The surface covered by the nanobody on its target, an OmdA domain containing protein from Actinomycetes, consisted mostly of loops. A serine-rich loop bearing a leucine and a glutamate formed much of the site, bordered by a segment near the N-terminus and a few residues from strands and a helix.

Target sequence: MDPIDGEPVLDLPSREQFDDWLEAQPAQSRAVWIRTAKKSSALESVTEDEMVDVGLCHGWISAVRRRCDDDTYLQRYTRRRPRSRWSRINIAKVEDLTARGLMRPGGRAEVDSAKADGRWDNPWT

Starting nanobody sequence: QLQLVESGGGLVQAGGSMRLSCAASRNIANYSKGWHRQAPGKQRELVAKISDRGTDYADSVKGRFTISRDNTKNTVYLQMNSLKVEDTAVYYCAAAEPIVFTVYWGQGTQVTVSS

Predicted starting complex, target first:
Amino acid sequence: MDPIDGEPVLDLPSREQFDDWLEAQPAQSRAVWIRTAKKSSALESVTEDEMVDVGLCHGWISAVRRRCDDDTYLQRYTRRRPRSRWSRINIAKVEDLTARGLMRPGGRAEVDSAKADGRWDNPWT
Amino acid sequence: QLQLVESGGGLVQAGGSMRLSCAASRNIANYSKGWHRQAPGKQRELVAKISDRGTDYADSVKGRFTISRDNTKNTVYLQMNSLKVEDTAVYYCAAAEPIVFTVYWGQGTQVTVSS
């Protein structure tokens, strides 16, 4: 699929492909769109829950969602902004991902930053 | 390419049971597989889906319908229990190839539930 405003659009079957893609990204890579199967579709793609987990592992967060077609939607992912806030849900997910050994350097850096400036201990719900 | 052939449809009284089968012309073990249905005057809707992630069901059939597969026979099944008149529809088998975002459809089998 053609890029959207210079941002790549990916067709990913599972979390492994998203994990590999994010691992390969240079610092100037800022955003990506993932074409995601609707629940009502016969198609299968990486899931919303899988995208959230992989994003947390790499310091990327879900952003705007757009219509694509009858079977799919586009979910944008971006690097976390400086001082972005953390939800209790995402903190719990990171704790689980850390215990399972899945966190990557990019995600650990975002967690360390949030711990250092108090955001980790003062989440929003 | 890939051909899907449904069987097991027909006429059944309300409260009864029926099992649909869908045979694939080649290996579909790693495909997402499912059943959709279309009642007269309505849009086609997902009934049940099975993949390596597990199963998913439409709310209207939860607890009554069970999807299963036999990868050695390239076959997917739909067990329909406690059938209602509103379950009357043409039922279609679907299989989706990973990565390619292509859906293959069967020709459909009629299920008619009489009161």

Residues are numbered sequentially along each chain, without an antibody numbering scheme. All structures and effects on binding were computed rather than measured, each outcome reflecting how a structure prediction model judged the interface.

In the starting design, the binder's framework residues His36 and Leu46 lay against target residues Ser40 to Ala42. In CDR2, Lys49 and Arg53 formed salt bridges and hydrogen bonds to the target backbone, while in CDR3, Ala96, Phe101 and Val103 gathered around target Leu43. Each variant was made from, and compared with, the best design so far, termed the incumbent.

## Round 1: position 101

The predicted effect of p.Phe101Ile in CDR3 was negative. The phenylalanine had rested against target Asp11, Arg35, Leu43 and Ser45, whereas the variant could not be placed with confidence. Isoleucine is also hydrophobic, so the breadth of the aromatic ring probably mattered.

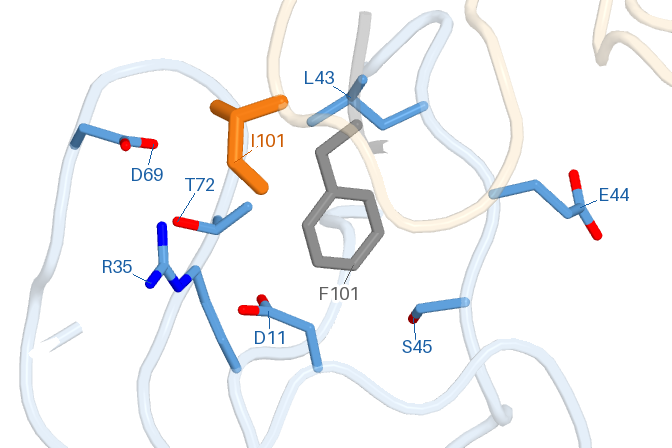
Substitution p.Phe101Ile, with the old side chain gray, the new one orange, and target residues including Asp11, Arg35 and Leu43 blue. Each close-up shows one of several predicted models, with close polar atoms joined by dashes; the text counts only contacts that most of the models share.

## Round 2: positions 32 and 103

The pair p.Ser32Val/p.Val103Tyr was computed to be unfavorable. Ser32 in CDR1 had grazed target Ala42 and Glu44, and Val103 had leaned on target Leu43. No reliable pose emerged for the variant. Either enlarged side chain might have crowded the target loop.

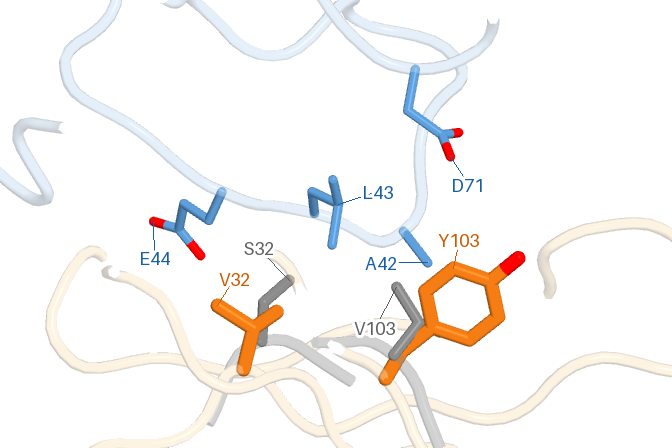
Substitutions p.Ser32Val/p.Val103Tyr with target Ala42, Leu43, Glu44 and Asp71.

## Round 3: positions 52 and 99

With p.Asp52Ser/p.Ile99Phe, the modelled interface improved, and the variant became the incumbent. Neither original residue had held a steady contact. Ser52 in CDR2 now hydrogen-bonded to target Glu44, and Phe99 in CDR3 met target Pro13 and Gln17, although binder Arg53 lost its packing against Glu44. Replacing a carboxylate with a hydroxyl near a glutamate plausibly relieved repulsion, but the two contributions were not separated.

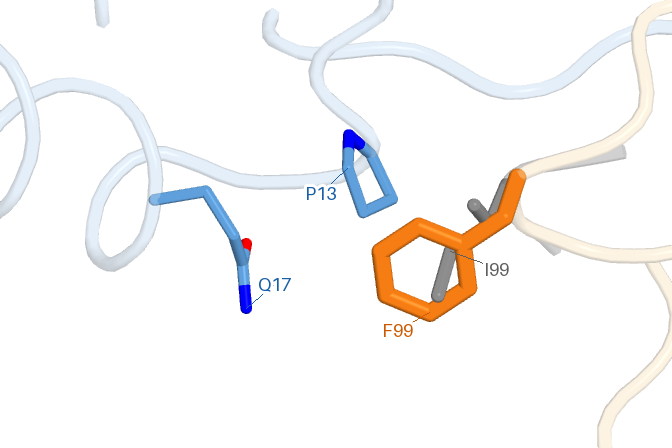
Substitution p.Ile99Phe with target Pro13 and Gln17.

## Round 4: positions 32 and 52

The modelled interface deteriorated sharply with p.Ser32His/p.Ser52Lys. In the incumbent, Ser32 had hydrogen-bonded to the backbone of target Ala42, and Ser52 to target Glu44. The variant had no dependable placement. Although lysine could in principle pair with glutamate, one or both positions may have lacked room for a larger residue.

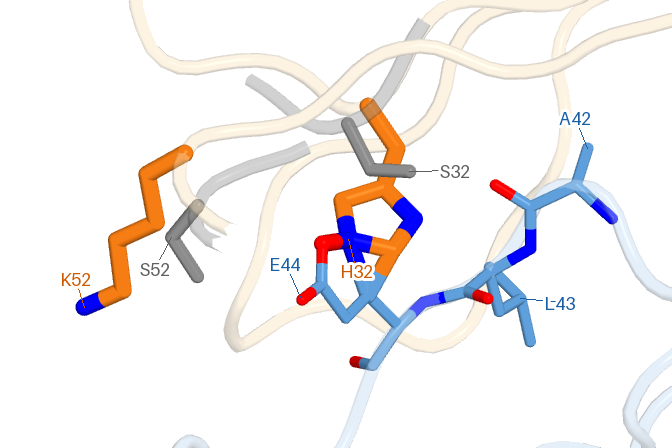
Substitutions p.Ser32His/p.Ser52Lys beside target Ala42, Leu43 and Glu44.

## Round 5: positions 96 and 99

The CDR3 pair p.Ala96Gly/p.Phe99Arg was computed to be favorable and was carried forward. Gly96 only brushed target Ala42 and Leu43, where alanine had packed against the leucine, and Arg99 kept target Pro13 but not Gln17. Binder His36 gained a hydrogen bond to the backbone of target Ser40, and the Ser52 backbone gained one to target Glu44. Meanwhile, Arg53 lost its bond to the target Pro13 backbone, and Val103 its contact with target Ala42. These scattered changes suggested that the binder had settled a little differently.

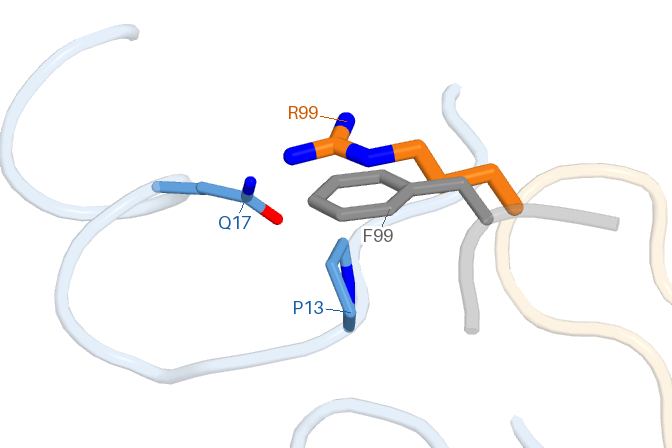
Substitution p.Phe99Arg with target Pro13 and Gln17.

## Round 6: positions 53 and 96

For p.Arg53Val/p.Gly96Ile, the predicted effect was strongly negative. Arg53 had formed salt bridges with target Glu44 and Glu50, bonded to the Ser45 backbone and lain against Thr47. The variant's pose was uncertain. Valine cannot supply those polar interactions, and isoleucine may also have overfilled the space at position 96.

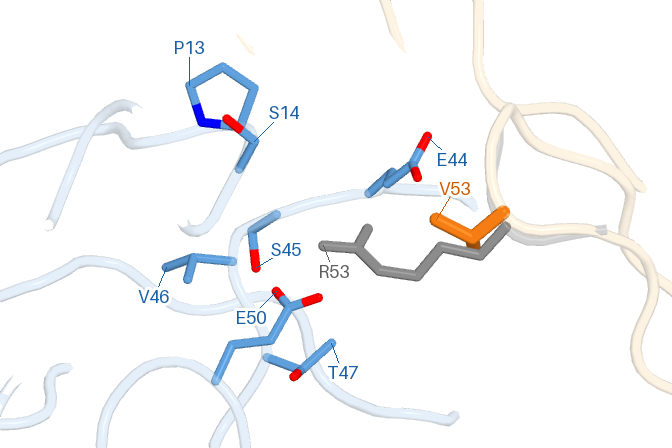
Substitution p.Arg53Val, laid onto the earlier design's pose, with target Glu44, Ser45, Thr47 and Glu50.

## Round 7: positions 49 and 53

The CDR2 combination p.Lys49Ala/p.Arg53Lys was computed to be highly unfavorable. Lys49 had hydrogen-bonded to the backbone of target Ser41 and Leu43 and touched Ala42. Alanine removed its donor group, while lysine at 53 kept the charge of arginine without its geometry. No trustworthy pose was obtained, and this round alone could not apportion the loss.

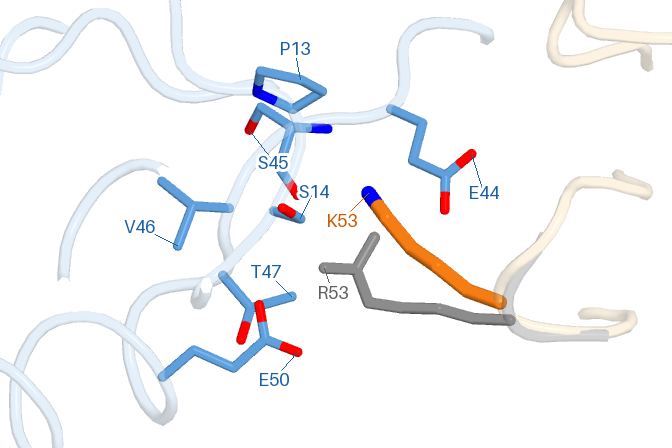
Substitution p.Arg53Lys, superimposed on the earlier design's pose, with target Glu44, Ser45 and Glu50.

## Round 8: positions 32 and 49

Introducing p.Ser32Leu/p.Lys49Ser made the modelled interface deteriorate greatly. The original side chains had together bonded to the target backbone from Ser41 to Leu43, and the variant could not be positioned reliably. Leucine has no hydroxyl, and serine was probably too short to stand in for lysine.

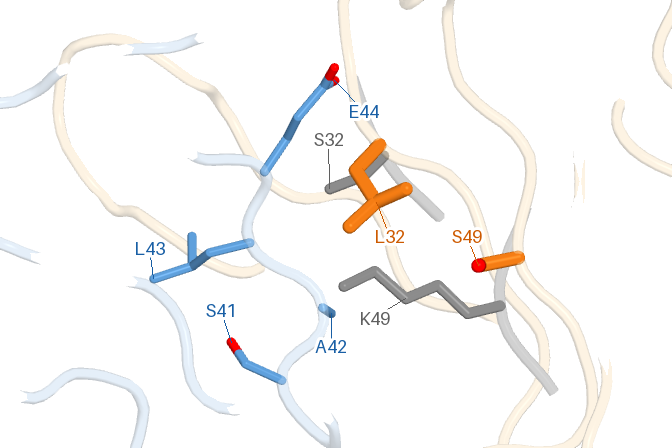
Substitutions p.Ser32Leu/p.Lys49Ser alongside target Ser41 to Glu44.

## Round 9: positions 29 and 99

The substitutions p.Ala29Ser/p.Arg99Pro had a negative predicted effect. Position 29 in CDR1 made no stable contact in either form, and Pro99 touched target Pro13 as arginine had. The contacts did not explain the result, though proline may have constrained CDR3.

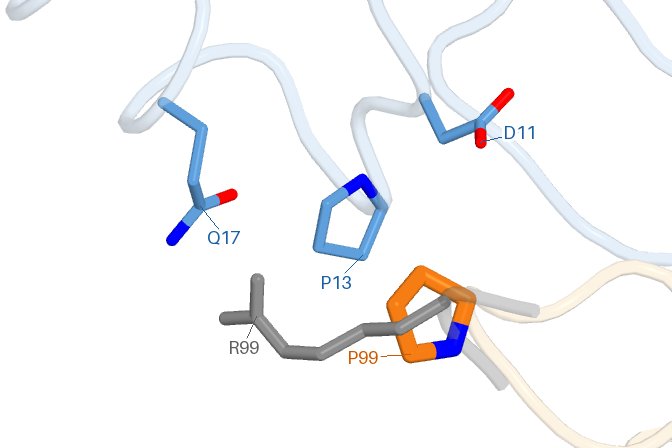
Substitution p.Arg99Pro with target Asp11, Pro13 and Gln17.

## Round 10: position 49

On its own, p.Lys49Arg was computed to be unfavorable. Arginine kept the hydrogen bond to the target Ser41 backbone, but bonded to the backbone of target Lys39 in place of Leu43 and no longer rested on Ala42. Positive charge thus seemed insufficient, with the compact tip of lysine apparently fitting this loop better.

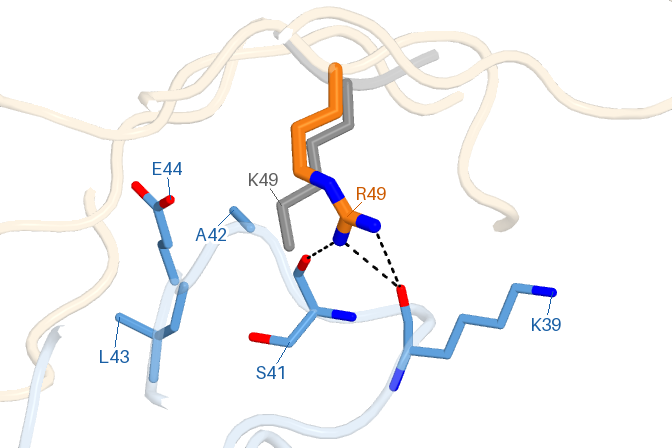
Substitution p.Lys49Arg near target Lys39, Ser41, Ala42 and Leu43.

## Round 11: position 53

The modelled interface deteriorated with p.Arg53Lys alone. Lysine preserved the salt bridges to target Glu44 and Glu50 and the contact with Thr47, but lost the hydrogen bond to the Ser45 backbone. The broad guanidinium group of arginine probably served acids and backbone at once. The larger decline in round 7, from the same incumbent, implied that p.Lys49Ala had carried an additional cost.

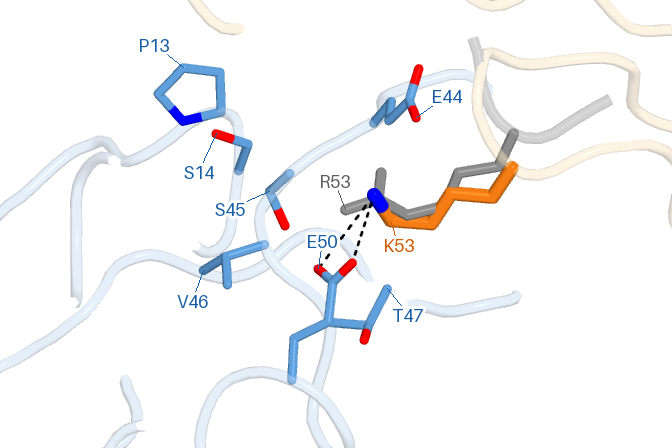
Substitution p.Arg53Lys among target Glu44, Ser45, Thr47 and Glu50.

## Round 12: position 97

The predicted effect of p.Glu97Asp in CDR3 was positive, giving a new incumbent. Both acids made only glancing contact with target Leu43. Elsewhere, binder Ser32 gained a hydrogen bond to the target Glu44 backbone, Phe101 exchanged target Thr72 for Leu12, and Arg99 left target Pro13. The shorter side chain therefore appeared to act indirectly, perhaps through the shape of CDR3.

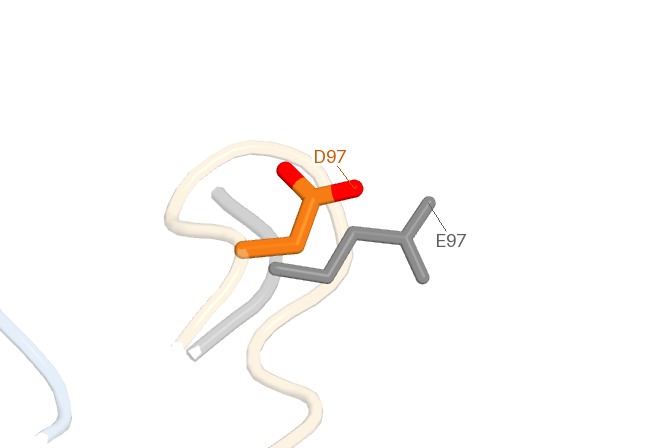
Substitution p.Glu97Asp, with no target residue close enough to be drawn.

## Round 13: positions 52 and 101

Together, p.Ser52Asn/p.Phe101Ile were computed to be strongly unfavorable. Asn52 lost the hydrogen bonds that serine had made with target Glu44, although binder Ser51 acquired one. Ile101 still met target Asp11, Arg35 and Leu43 but no longer reached Leu12 or Ser45. This agreed with the reading of round 1, though both substitutions could have contributed.

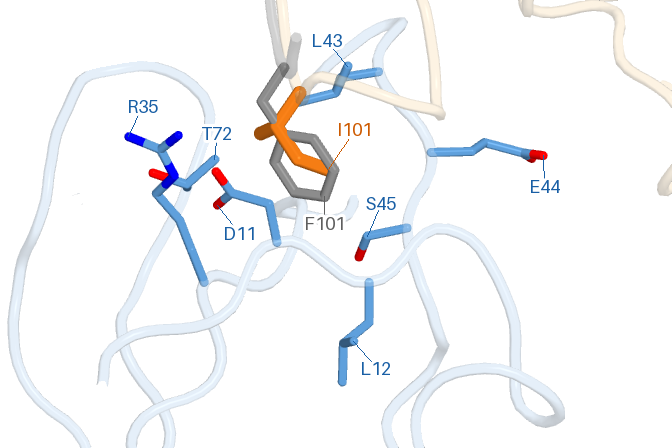
Substitution p.Phe101Ile with target Asp11, Leu12, Arg35, Leu43 and Ser45.

## Round 14: positions 98 and 100

With p.Pro98Tyr/p.Val100Thr in CDR3, the modelled interface deteriorated. Tyr98 retained proline's contact with target Pro13, and Thr100 skimmed target Arg35, where valine had had no steady partner. The binder's Ser52 backbone lost its hydrogen bond to target Glu44 as Ser51 gained one. These exchanges offered no clear explanation, but the loop may have benefited from proline's rigidity at 98.

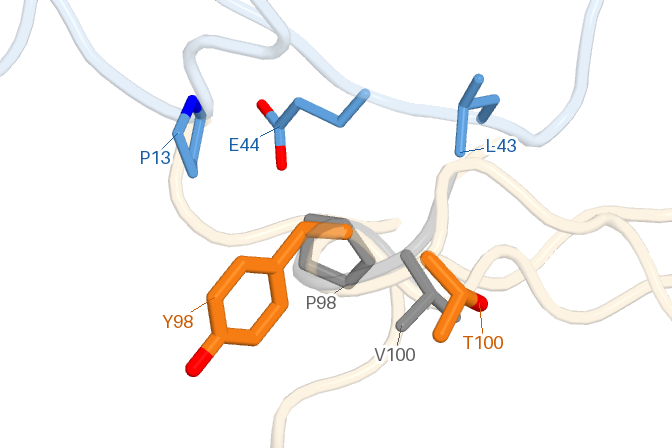
Substitutions p.Pro98Tyr/p.Val100Thr with target Pro13, Leu43 and Glu44.

## Round 15: position 103

The single substitution p.Val103Glu had a large negative predicted effect. In the incumbent, valine had sat against target Asp71, and with glutamate no convincing pose was found. Repulsion between neighboring carboxylates was a likely cause, possibly compounded by the loss of a compact nonpolar side chain.

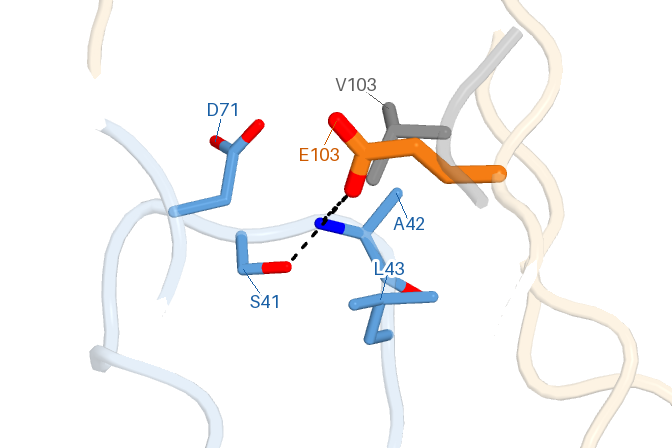
Substitution p.Val103Glu beside target Ser41, Ala42, Leu43 and Asp71.

## Round 16: position 51

The CDR2 substitution p.Ser51Asn was computed to be roughly neutral, and the incumbent was retained. Asparagine lay against target Glu44 as serine had. Binder Lys49 shifted a hydrogen bond from the backbone of target Leu43 to that of Lys39 and lost contact with Ala42. A similar shift had accompanied the decline in round 10, so it was probably not the whole explanation there.

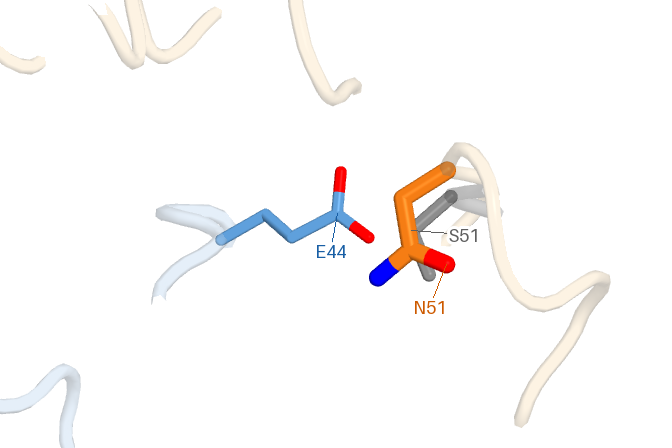
Substitution p.Ser51Asn next to target Glu44.

## Round 17: positions 51 and 101

Under p.Ser51Tyr/p.Phe101Arg, the modelled interface deteriorated severely. Tyr51 stayed against target Glu44. Arg101 kept target Asp11 and Leu43 and formed a salt bridge with the former, but lost packing against Leu12, Arg35 and Ser45 and brought its charge close to Arg35. Binder Ser32 also lost its bond to the target Glu44 backbone. Repulsion and poorer packing may have outweighed the new ion pair, although a cost from tyrosine could not be excluded.

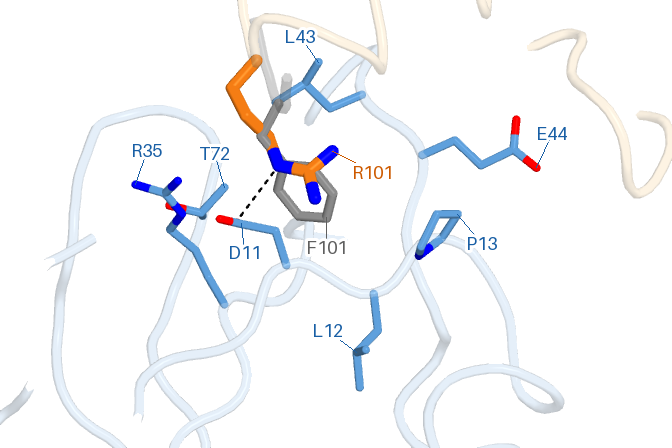
Substitution p.Phe101Arg among target Asp11, Leu12, Arg35 and Leu43.

## Round 18: positions 52 and 53

The predicted effect of p.Ser52Asp/p.Arg53Tyr was strongly negative. Asp52 lost serine's hold on target Glu44, while Tyr53 touched target Ser14 and Glu44 without arginine's salt bridges or backbone bond. Binder Lys49 gained a salt bridge to Glu44, and Phe101 lost target Leu12. Making CDR2 more negative probably suited this acidic patch poorly.

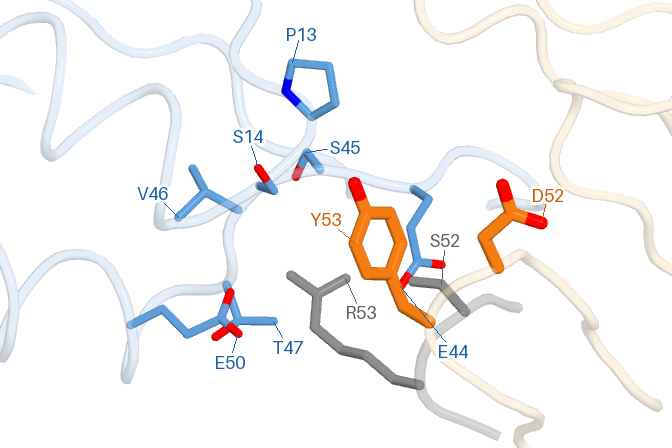
Substitutions p.Ser52Asp/p.Arg53Tyr with target Ser14, Glu44, Ser45 and Glu50.

## Round 19: positions 53 and 101

The pair p.Arg53Gln/p.Phe101Val was computed to be very unfavorable. The variant lacked a well-defined pose. Glutamine removed the charge that had paired with target Glu44 and Glu50, and valine removed the ring that had covered the patch around target Leu43, so both regions were presumably weakened.

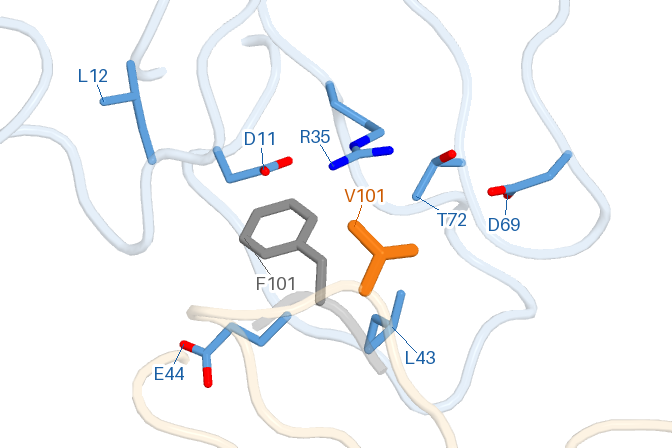
Substitution p.Phe101Val with target Asp11, Leu12, Arg35 and Leu43.

## The resulting design and the target's preferences

The best design in the series was the incumbent from round 12, which differed from the start by p.Asp52Ser/p.Ala96Gly/p.Glu97Asp/p.Ile99Arg. It ranked far above the starting design, and its interface was predicted with moderate confidence.

Final nanobody sequence: QLQLVESGGGLVQAGGSMRLSCAASRNIANYSKGWHRQAPGKQRELVAKISSRGTDYADSVKGRFTISRDNTKNTVYLQMNSLKVEDTAVYYCAAGDPRVFTVYWGQGTQVTVSS

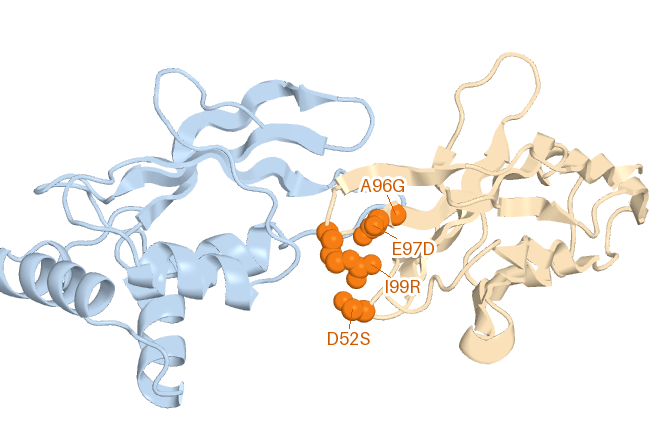
The whole final complex, with the target pale blue, the binder pale orange and the side chains that differ from the start as orange spheres.

The predictions favored a binder that met the target's serine-rich loop and nearby acids with well-placed polar groups. Lys49 bonded to the loop backbone, and Arg53 bridged target Glu44 and Glu50, with neither basic residue able to replace the other. Serines at binder positions 32 and 52 added hydrogen bonds, although they were varied only in pairs. Framework His36 and Leu46 contacted target Ser40 but were not tested.

In CDR3, the predictions favored an aromatic Phe101 spanning target Asp11, Leu12, Arg35, Leu43 and Ser45, and a compact, uncharged Val103 beside target Asp71. Aspartate was preferred to glutamate at 97, while Gly96 and Arg99 were supported only as a pair. They weighed against isoleucine at 101 and glutamate at 103 and, on the weaker evidence of paired substitutions, against bulk at 32, 52 or 96, an acid at 52, loss of the charge at 49 or 53, and a positive charge at 101 next to target Arg35.